# Side-chain swaps in a minibinder against a DUF4142 protein

The target is a DUF4142 domain-containing protein from Flavobacterium.

Target sequence: MNQTVTSRIFKTMLISIFVLCFTTDCTEKKSTNKSDSKIDLKNISNINNISLRVAVVRNELIEKSNDSMIVELLVKQQKNHNQIDSILKSVAQNNLIVLSDTVFQKQNIIKTISENQLEFFLEYIKNQKRELEATRKLNRNSQMNAYYQLKIDELKKNINEINELIKSRNINLPQTY

Starting binder: NPSAKSIIIAIIKQMILYLLQELGEQIAAADDDDDDDDDDDDADTKEIMEMIMAAIELLDALQ

Backbone model:
């Protein structure tokens, strides 16, 4: 039985409710963020597209892979993506922005993932992360800048996890995966 | 007439949005471009990120 986990969840819930009630723009101080730059539709659409592309490629790998270690890792990464993505959707909804749920066409990306699935996906995520960092520099909205940081950190974590898996497969002889 | 669970979820989402705003303002004040480095030793920035991640875990537990 793990009382520490239950206590932490209760503390987090209480803190969240208290902070929300206390800081629901009832606080007056220097938060004049009403004049913050408006969210740029092209910019938020670009993040949305980057996130969808990574998720689509990840799902294709999950479906095609017969390696339980790869699937387990990617399913975990997909769950984390869904959690972070829900934040973007909340930001968009709060700003009356409609984001596309259309996934990219699967054609060319899937064809290039044949033998080196993890290495290709690793390079793909690194490229998407660089694009995300470049688009971030065009963003002037503070809340979206924070979201950029969360997404970049997610991709960094994904990259590290995939690197670790690739290393474990290459230490000795290739395992039968 | 939303249920109590629906109200709690909405409150947690609003807290996340508030924390995102605070985080964004702290990042802008530091005027940094931390690409792939954790070069900001700002404990407040890390604390806010941890609170956001904890709130996300709470939402996941409620769904």
């Amino acid at each position: 039985m793990n009382q520490t986990v239950t206590s932490r969840i209760f503390k987090t819930m209480l803190i969240s409710i208290f902070v929300l009630c206390f800081t629901t723009d009832c606080t007056e101080k220097k938060s004049t963020n009403k004049s913050d730059s408006k969210i740029d539709l092209k910019n938020i659409s670009n993040i949305n597209n980057i996130s969808l592309r990574v998720a689509v490629v990840r799902n294709e790998l999950i479906e095609k892979s017969n390696d339980s270690m790869i699937v387990e890792l990617l399913v975990k990464q997909q769950k984390n993506h869904n959690q972070i993505d829900s934040i973007l959707k909340s930001v968009a909804q709060n700003n009356l922005i409609v984001l596309s749920d259309t996934v990219f066409q699967k054609q060319n990306i899937i064809k290039t993932i044949s033998e080196n699935q993890l290495e290709f996906f690793l390079e793909y995520i690194k490229n998407q992360k660089r694009e995300l960092e470049a688009t971030r520099k065009l963003n002037r909205n503070s809340q979206m800048n924070a979201y950029y940081q969360l997404k970049i950190d997610e991709l960094k974590k994904n990259i590290n996890e995939i690197n670790e898996l690739i290393k474990s497969r290459n230490i000795n002889l290739p395992q039968t995966y | 007439n939303p249920s109590a669970k629906s109200i709690i979820i909405a409150i947690i989402k609003q807290m996340i949005l508030y924390l995102l705003q605070e985080l964004g303002e702290q990042i802008a004040a530091a005027d940094d471009d931390d690409d792939d480095d954790d070069d900001d030793d700002d404990a407040d920035t890390k604390e806010i990120m941890e609170m956001i991640m904890a709130a996300i875990e709470l939402l996941d537990a409620l769904q």

Every structure and outcome here is a computed prediction, and no binding has been measured.

## Trial 1: I11L and E25K

Together, I11L and E25K in the binder's first helix score about level with the starting design, which remains the parent for the next swap. Ile11 grazes target Ile17, whereas Leu11 rests against target Phe22 in a shifted pose. Glu25 only brushes target Asn33 and Ser142, and Lys25 finds no lasting partner, so there seems to be little to lose at either position.

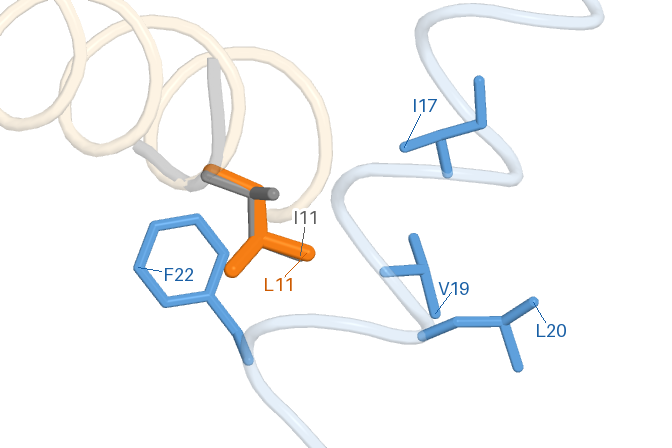
I11L near target Ile17 and Phe22, with the old side chain in gray, the new one in orange and target residues in blue. The close-ups each come from a single predicted structure, whose polar contacts are dashed; the text counts only contacts that most of the models share.

## Trial 2: I56M

The predicted effect of I56M, in the second helix, is neutral, and the parent stays. Ile56 lies against target Gln83 and Ile87, while the more flexible methionine keeps only Ile87. The binder shifts, and its Gln21 gains a hydrogen bond to target Asp36, so gains and losses may cancel.

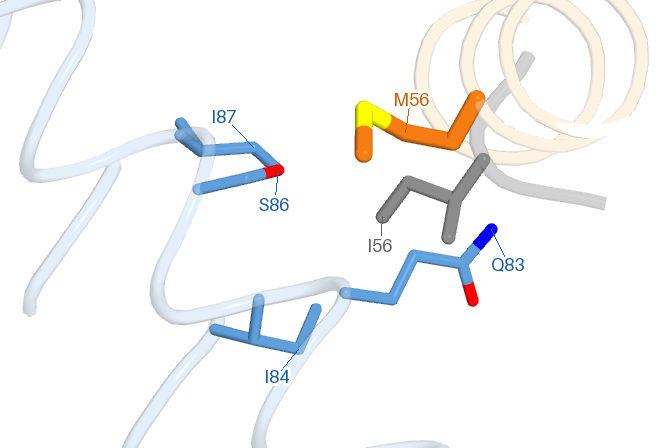
I56M beside target Gln83, Ile84, Ser86 and Ile87.

## Trial 3: L17T

With L17T in the first helix, the design comes out far behind in the prediction and is set aside. Leu17 nestles against target Ser90, Val91 and Asn94, with a backbone hydrogen bond to target Gln143. The threonine variant cannot be placed reliably. Threonine is shorter, more polar and less suited to a helix, so it probably cannot reproduce leucine's fit.

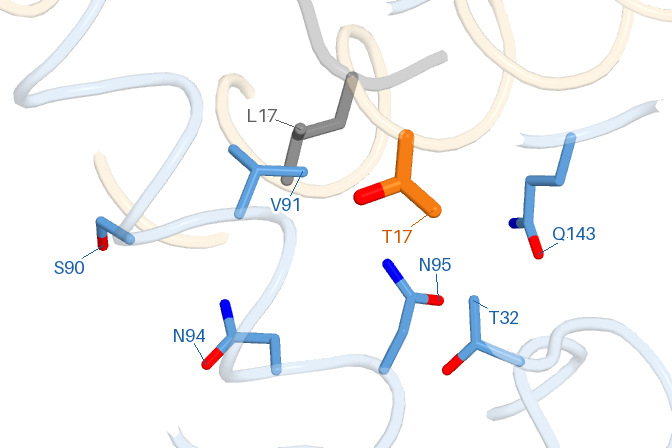
L17T with target Ser90, Val91, Asn94 and Gln143.

## Trial 4: I16Y

The neighboring swap I16Y scores far below the parent and is dropped. Ile16 makes a hydrophobic contact with target Ile87, but tyrosine leaves the binder's placement uncertain. Its large ring and polar hydroxyl may not fit a space that suits a compact aliphatic side chain.

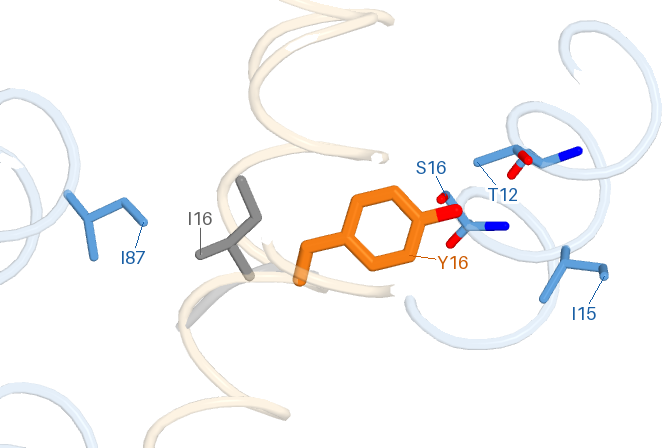
I16Y laid onto the parent's pose, near target Thr12, Ile15, Ser16 and Ile87.

## Trial 5: K13R

K13R, in the first helix, comes out ahead in the prediction, and this variant becomes the parent. Lys13 has no consistent partner, and Arg13 just reaches target Ser90. Arginine keeps the positive charge and offers more hydrogen-bond donors, which could suit a polar neighbor, but so faint a contact does not fully explain the gain.

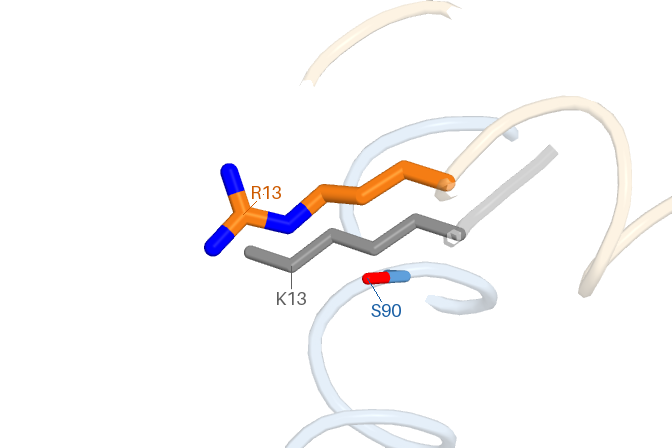
K13R beside target Ser90.

## Trial 6: M53S

The second-helix swap M53S has a negative predicted effect, so methionine stays. Met53 leans on target Ile84, whereas Ser53 makes no lasting contact and the pose moves. Binder Ile52 picks up target Leu150, apparently without making up the difference. Serine is probably too short and polar to cover the target's Ile84.

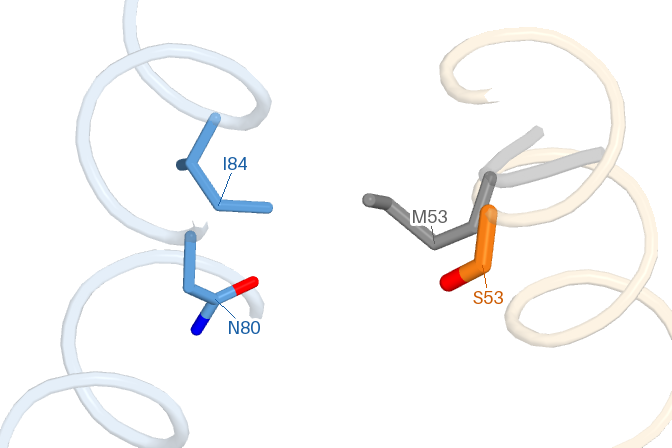
M53S with target Asn80 and Ile84.

## Trial 7: L20I

L20I, in the first helix, scores far below the parent and is discarded. Leu20 sits among target Ile87, Gln143, Ala146 and Tyr147, while Ile20 meets target Tyr147 and Leu150. The binder shifts and forms some new contacts, but its Leu17 comes away from target Ser90, Val91 and Asn94.

Leucine and isoleucine have the same atoms, but isoleucine branches closer to the backbone. That change of shape may be enough to unseat the helix.

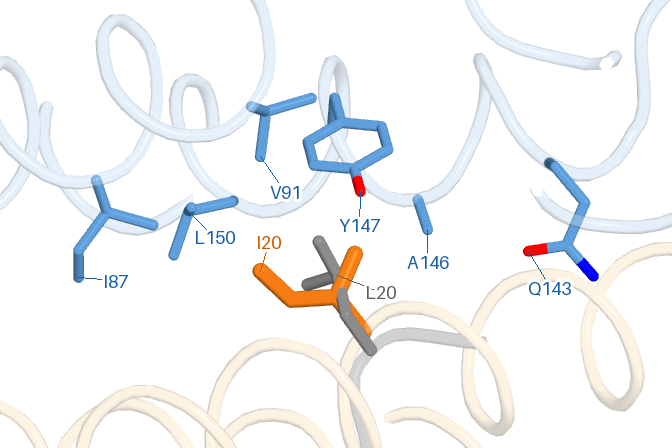
L20I among target Ile87, Gln143, Ala146, Tyr147 and Leu150.

## Trial 8: I48T

For I48T, in the second helix, the predicted effect is positive, and the swap joins K13R in the parent. Neither Ile48 nor Thr48 steadily touches the target, so contacts do not explain the result. A more polar side chain may simply suit a position outside the interface.

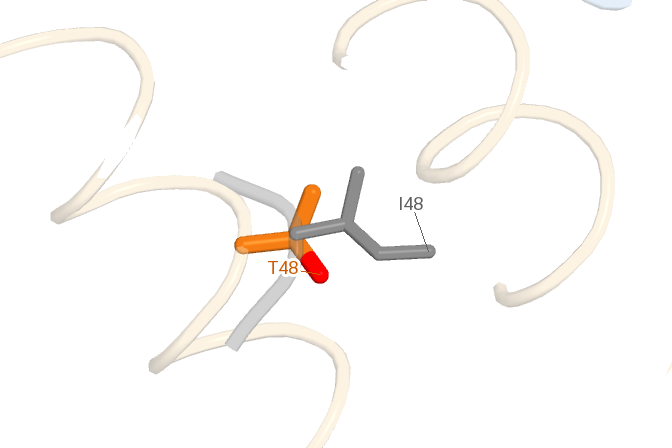
I48T, with no target residue near enough to be drawn.

## Trial 9: E57K

Reversing a second-helix charge with E57K leaves the prediction about where it was, and the parent keeps glutamate. Although the pose moves, Glu57 and Lys57 both merely skim target Gln83. That partner is uncharged, which may be why the sign of the charge matters little here.

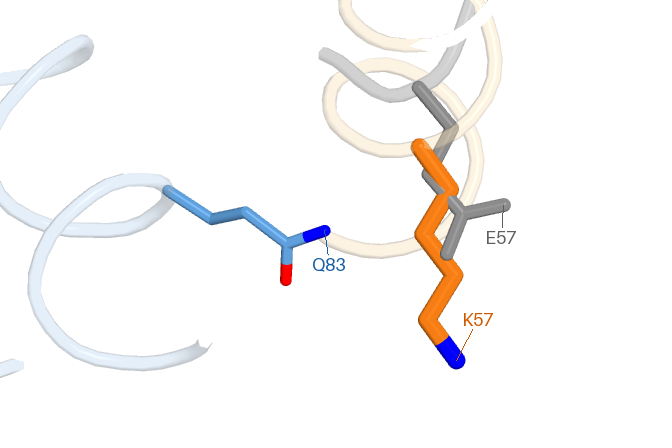
E57K beside target Gln83.

## Trial 10: L17F and E47D

Pairing L17F in the first helix with E47D in the second puts the design far behind in the prediction, and neither is kept. Leu17 fits against target Ser90, Val91 and Asn94, Glu47 has no regular partner, and the variant has no dependable pose. The bulky phenylalanine is the likelier cause, given the sensitivity seen with L17T, although this trial cannot separate the swaps.

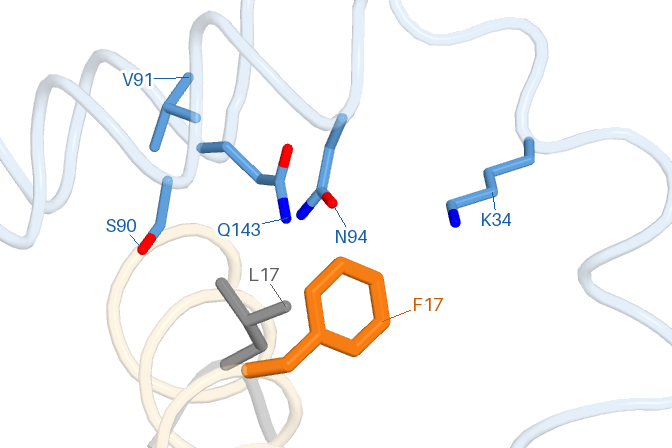
L17F with target Ser90, Val91, Asn94 and Gln143.

## Trial 11: M15L and L20D

The first-helix pair M15L and L20D scores far below the parent and is rejected. Met15 lies along target Leu14, Ile17 and Phe18, and Leu20 against target Ile87, Gln143, Ala146 and Tyr147. After the swaps, no convincing arrangement emerges. Burying aspartate's charge among largely nonpolar neighbors is probably costly, but M15L may contribute too.

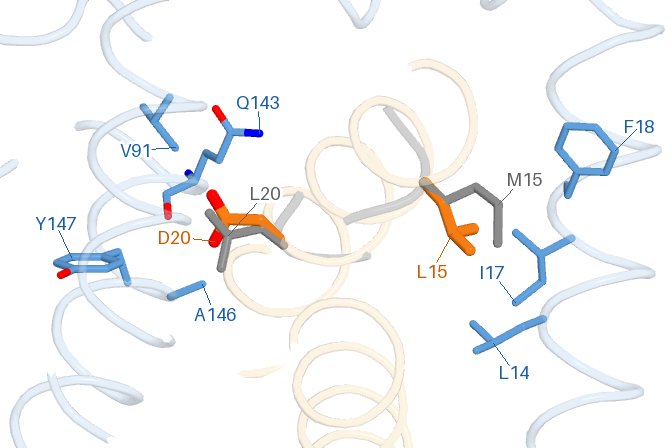
M15L and L20D laid onto the parent's pose, near target Leu14, Phe18, Gln143 and Tyr147.

## Trial 12: I56A and D60V

I56A and D60V, a turn apart in the second helix, together score above the parent, and both are carried forward. Despite its size, Ala56 keeps Ile56's contacts with target Gln83 and Ile87. Val60 rests against target Gln83, where Asp60 made a hydrogen bond. Binder Ile52 also gains target Ile87, and binder Glu57 settles against target Gln83.

A smaller residue beside a new nonpolar one may let the helix sit more snugly, but neither swap can be credited alone.

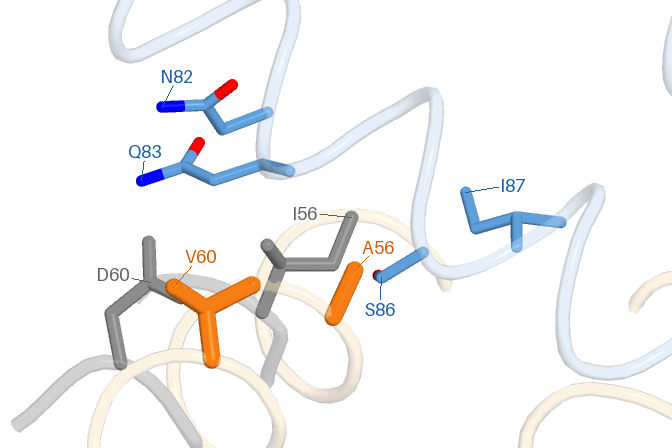
I56A and D60V with target Asn82, Gln83, Ser86 and Ile87.

## Trial 13: G24P and L58E

The predicted effect of G24P in the first helix with L58E in the second is strongly negative, so the parent stands. Gly24 lightly touches target Ser142 and Ala146, and Leu58 contacts target Ile15. The variant's position on the target is unresolved. Proline tends to break helices, and glutamate puts a charge in place of a hydrophobic contact, so either or both could be responsible.

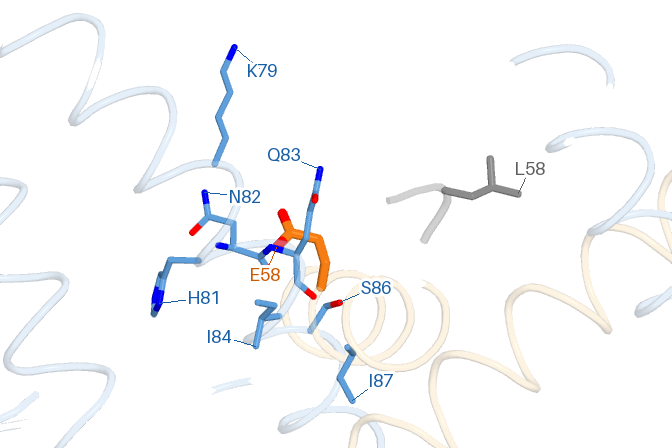
L58E laid onto the parent's pose, with target Lys79, Gln83, Ile84 and Ile87.

## Trial 14: M49K

M49K, in the second helix, comes out far behind in the prediction and is not adopted. Met49 spans target Gln149 and Leu150, while Lys49 holds only Gln149. The binder moves, and its Ile16 and Leu20 both lose target Ile87. New hydrogen bonds to target Ser90, Asn94 and Asn145 appear not to compensate. Lysine has methionine's reach, but its charged tip is probably a poor neighbor for the target's Leu150.

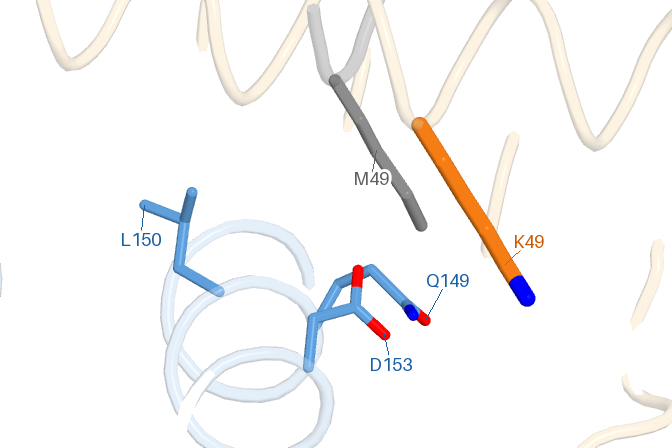
M49K near target Gln149, Leu150 and Asp153.

## Trial 15: I11L

On its own, I11L scores about even with the parent, which is retained. In this background, Ile11 rests on target Phe22, whereas Leu11 only grazes target Phe18. The contact with Phe22 therefore seems to contribute little.

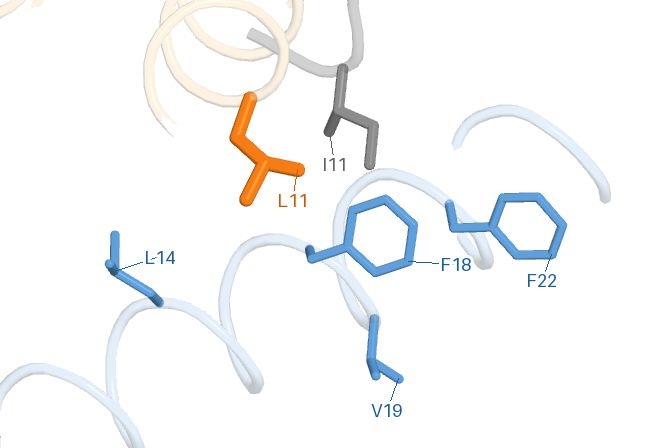
I11L with target Leu14, Phe18, Val19 and Phe22.

## Trial 16: I11T

I11T makes no appreciable difference to the prediction, and the parent again stays. Thr11 gives up isoleucine's contact with target Phe22 for a light touch on target Phe18. Since both leucine and a small polar residue are tolerated, this first-helix position looks peripheral.

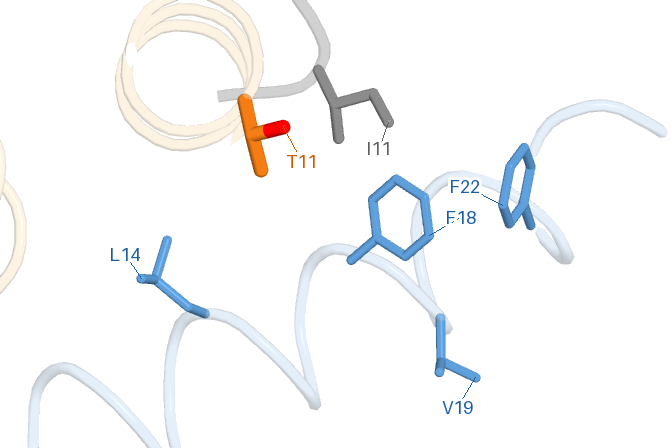
I11T with target Leu14, Phe18, Val19 and Phe22.

## Trial 17: L20A

With L20A, the design comes out level in the prediction, and the parent keeps leucine. Leu20 touches target Ile87, Gln143 and Ala146, of which Ala20 retains only Gln143. Binder Gly24 gains a backbone hydrogen bond to target Asn145, and binder Met53 reaches target Leu150, perhaps offsetting the loss.

Compared with isoleucine and aspartate, alanine and leucine both favor helices, and neither adds a charge or a branch next to the backbone. These traits seem to matter more here than bulk.

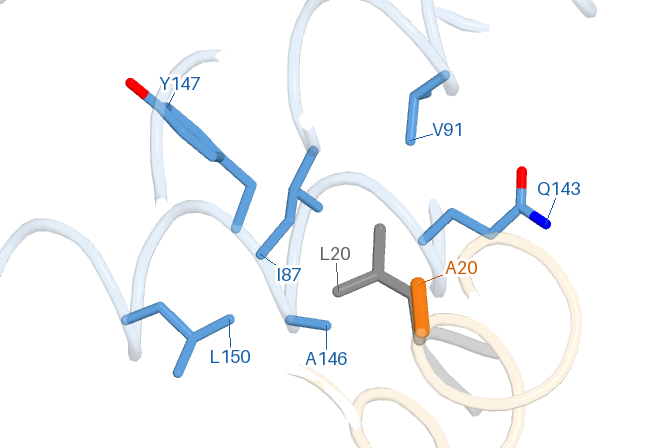
L20A among target Ile87, Gln143, Ala146 and Leu150.

## The final design

The best design is the one from trial 12, carrying K13R, I48T, I56A and D60V. It scores far above the start, and its interface is predicted with confidence. In this model, binder Arg13 lies against target Ser90 and hydrogen-bonds to target Gln93, while binder Glu57 forms a salt bridge with target Lys11.

Final binder: NPSAKSIIIAIIRQMILYLLQELGEQIAAADDDDDDDDDDDDADTKETMEMIMAAAELLVALQ

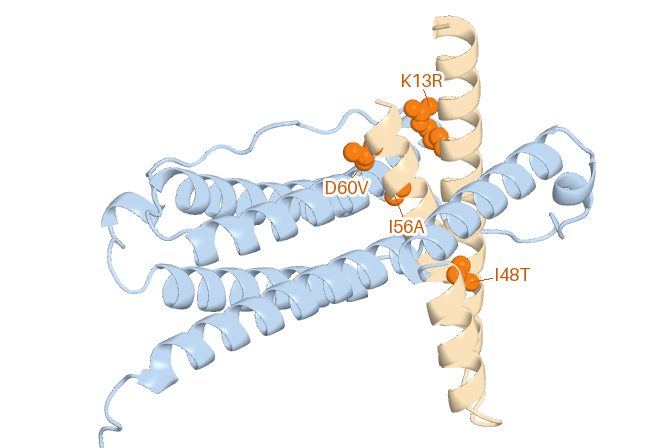
The whole final complex, with the target in pale blue, the binder in pale orange and the side chains from K13R, I48T, I56A and D60V as orange spheres.

## What this target wants from a binder

The predictions favor a well-fitted nonpolar face spread over both binder helices. On the first, that means a compact aliphatic residue like Ile16 against target Ile87, and Leu17 against target Ser90, Val91 and Asn94. Binder position 20 accepts leucine or alanine. On the second, long uncharged side chains are preferred, with Met49 reaching target Leu150 and Met53 covering target Ile84.

Around this core, the predictions favor binder Arg13 near the target's polar Ser90 and Gln93, Thr48 off the interface, and Ala56 together with Val60 beside target Gln83. Binder positions 11, 25 and 57 appear tolerant of the swaps tried.

In the binder, the predictions argue against tyrosine at 16, branching next to the backbone at 17 or 20, lysine at 49 and serine at 53. Phenylalanine at 17, aspartate at 20, proline at 24 and glutamate at 58 also look worth avoiding, though the evidence for each comes only from paired swaps.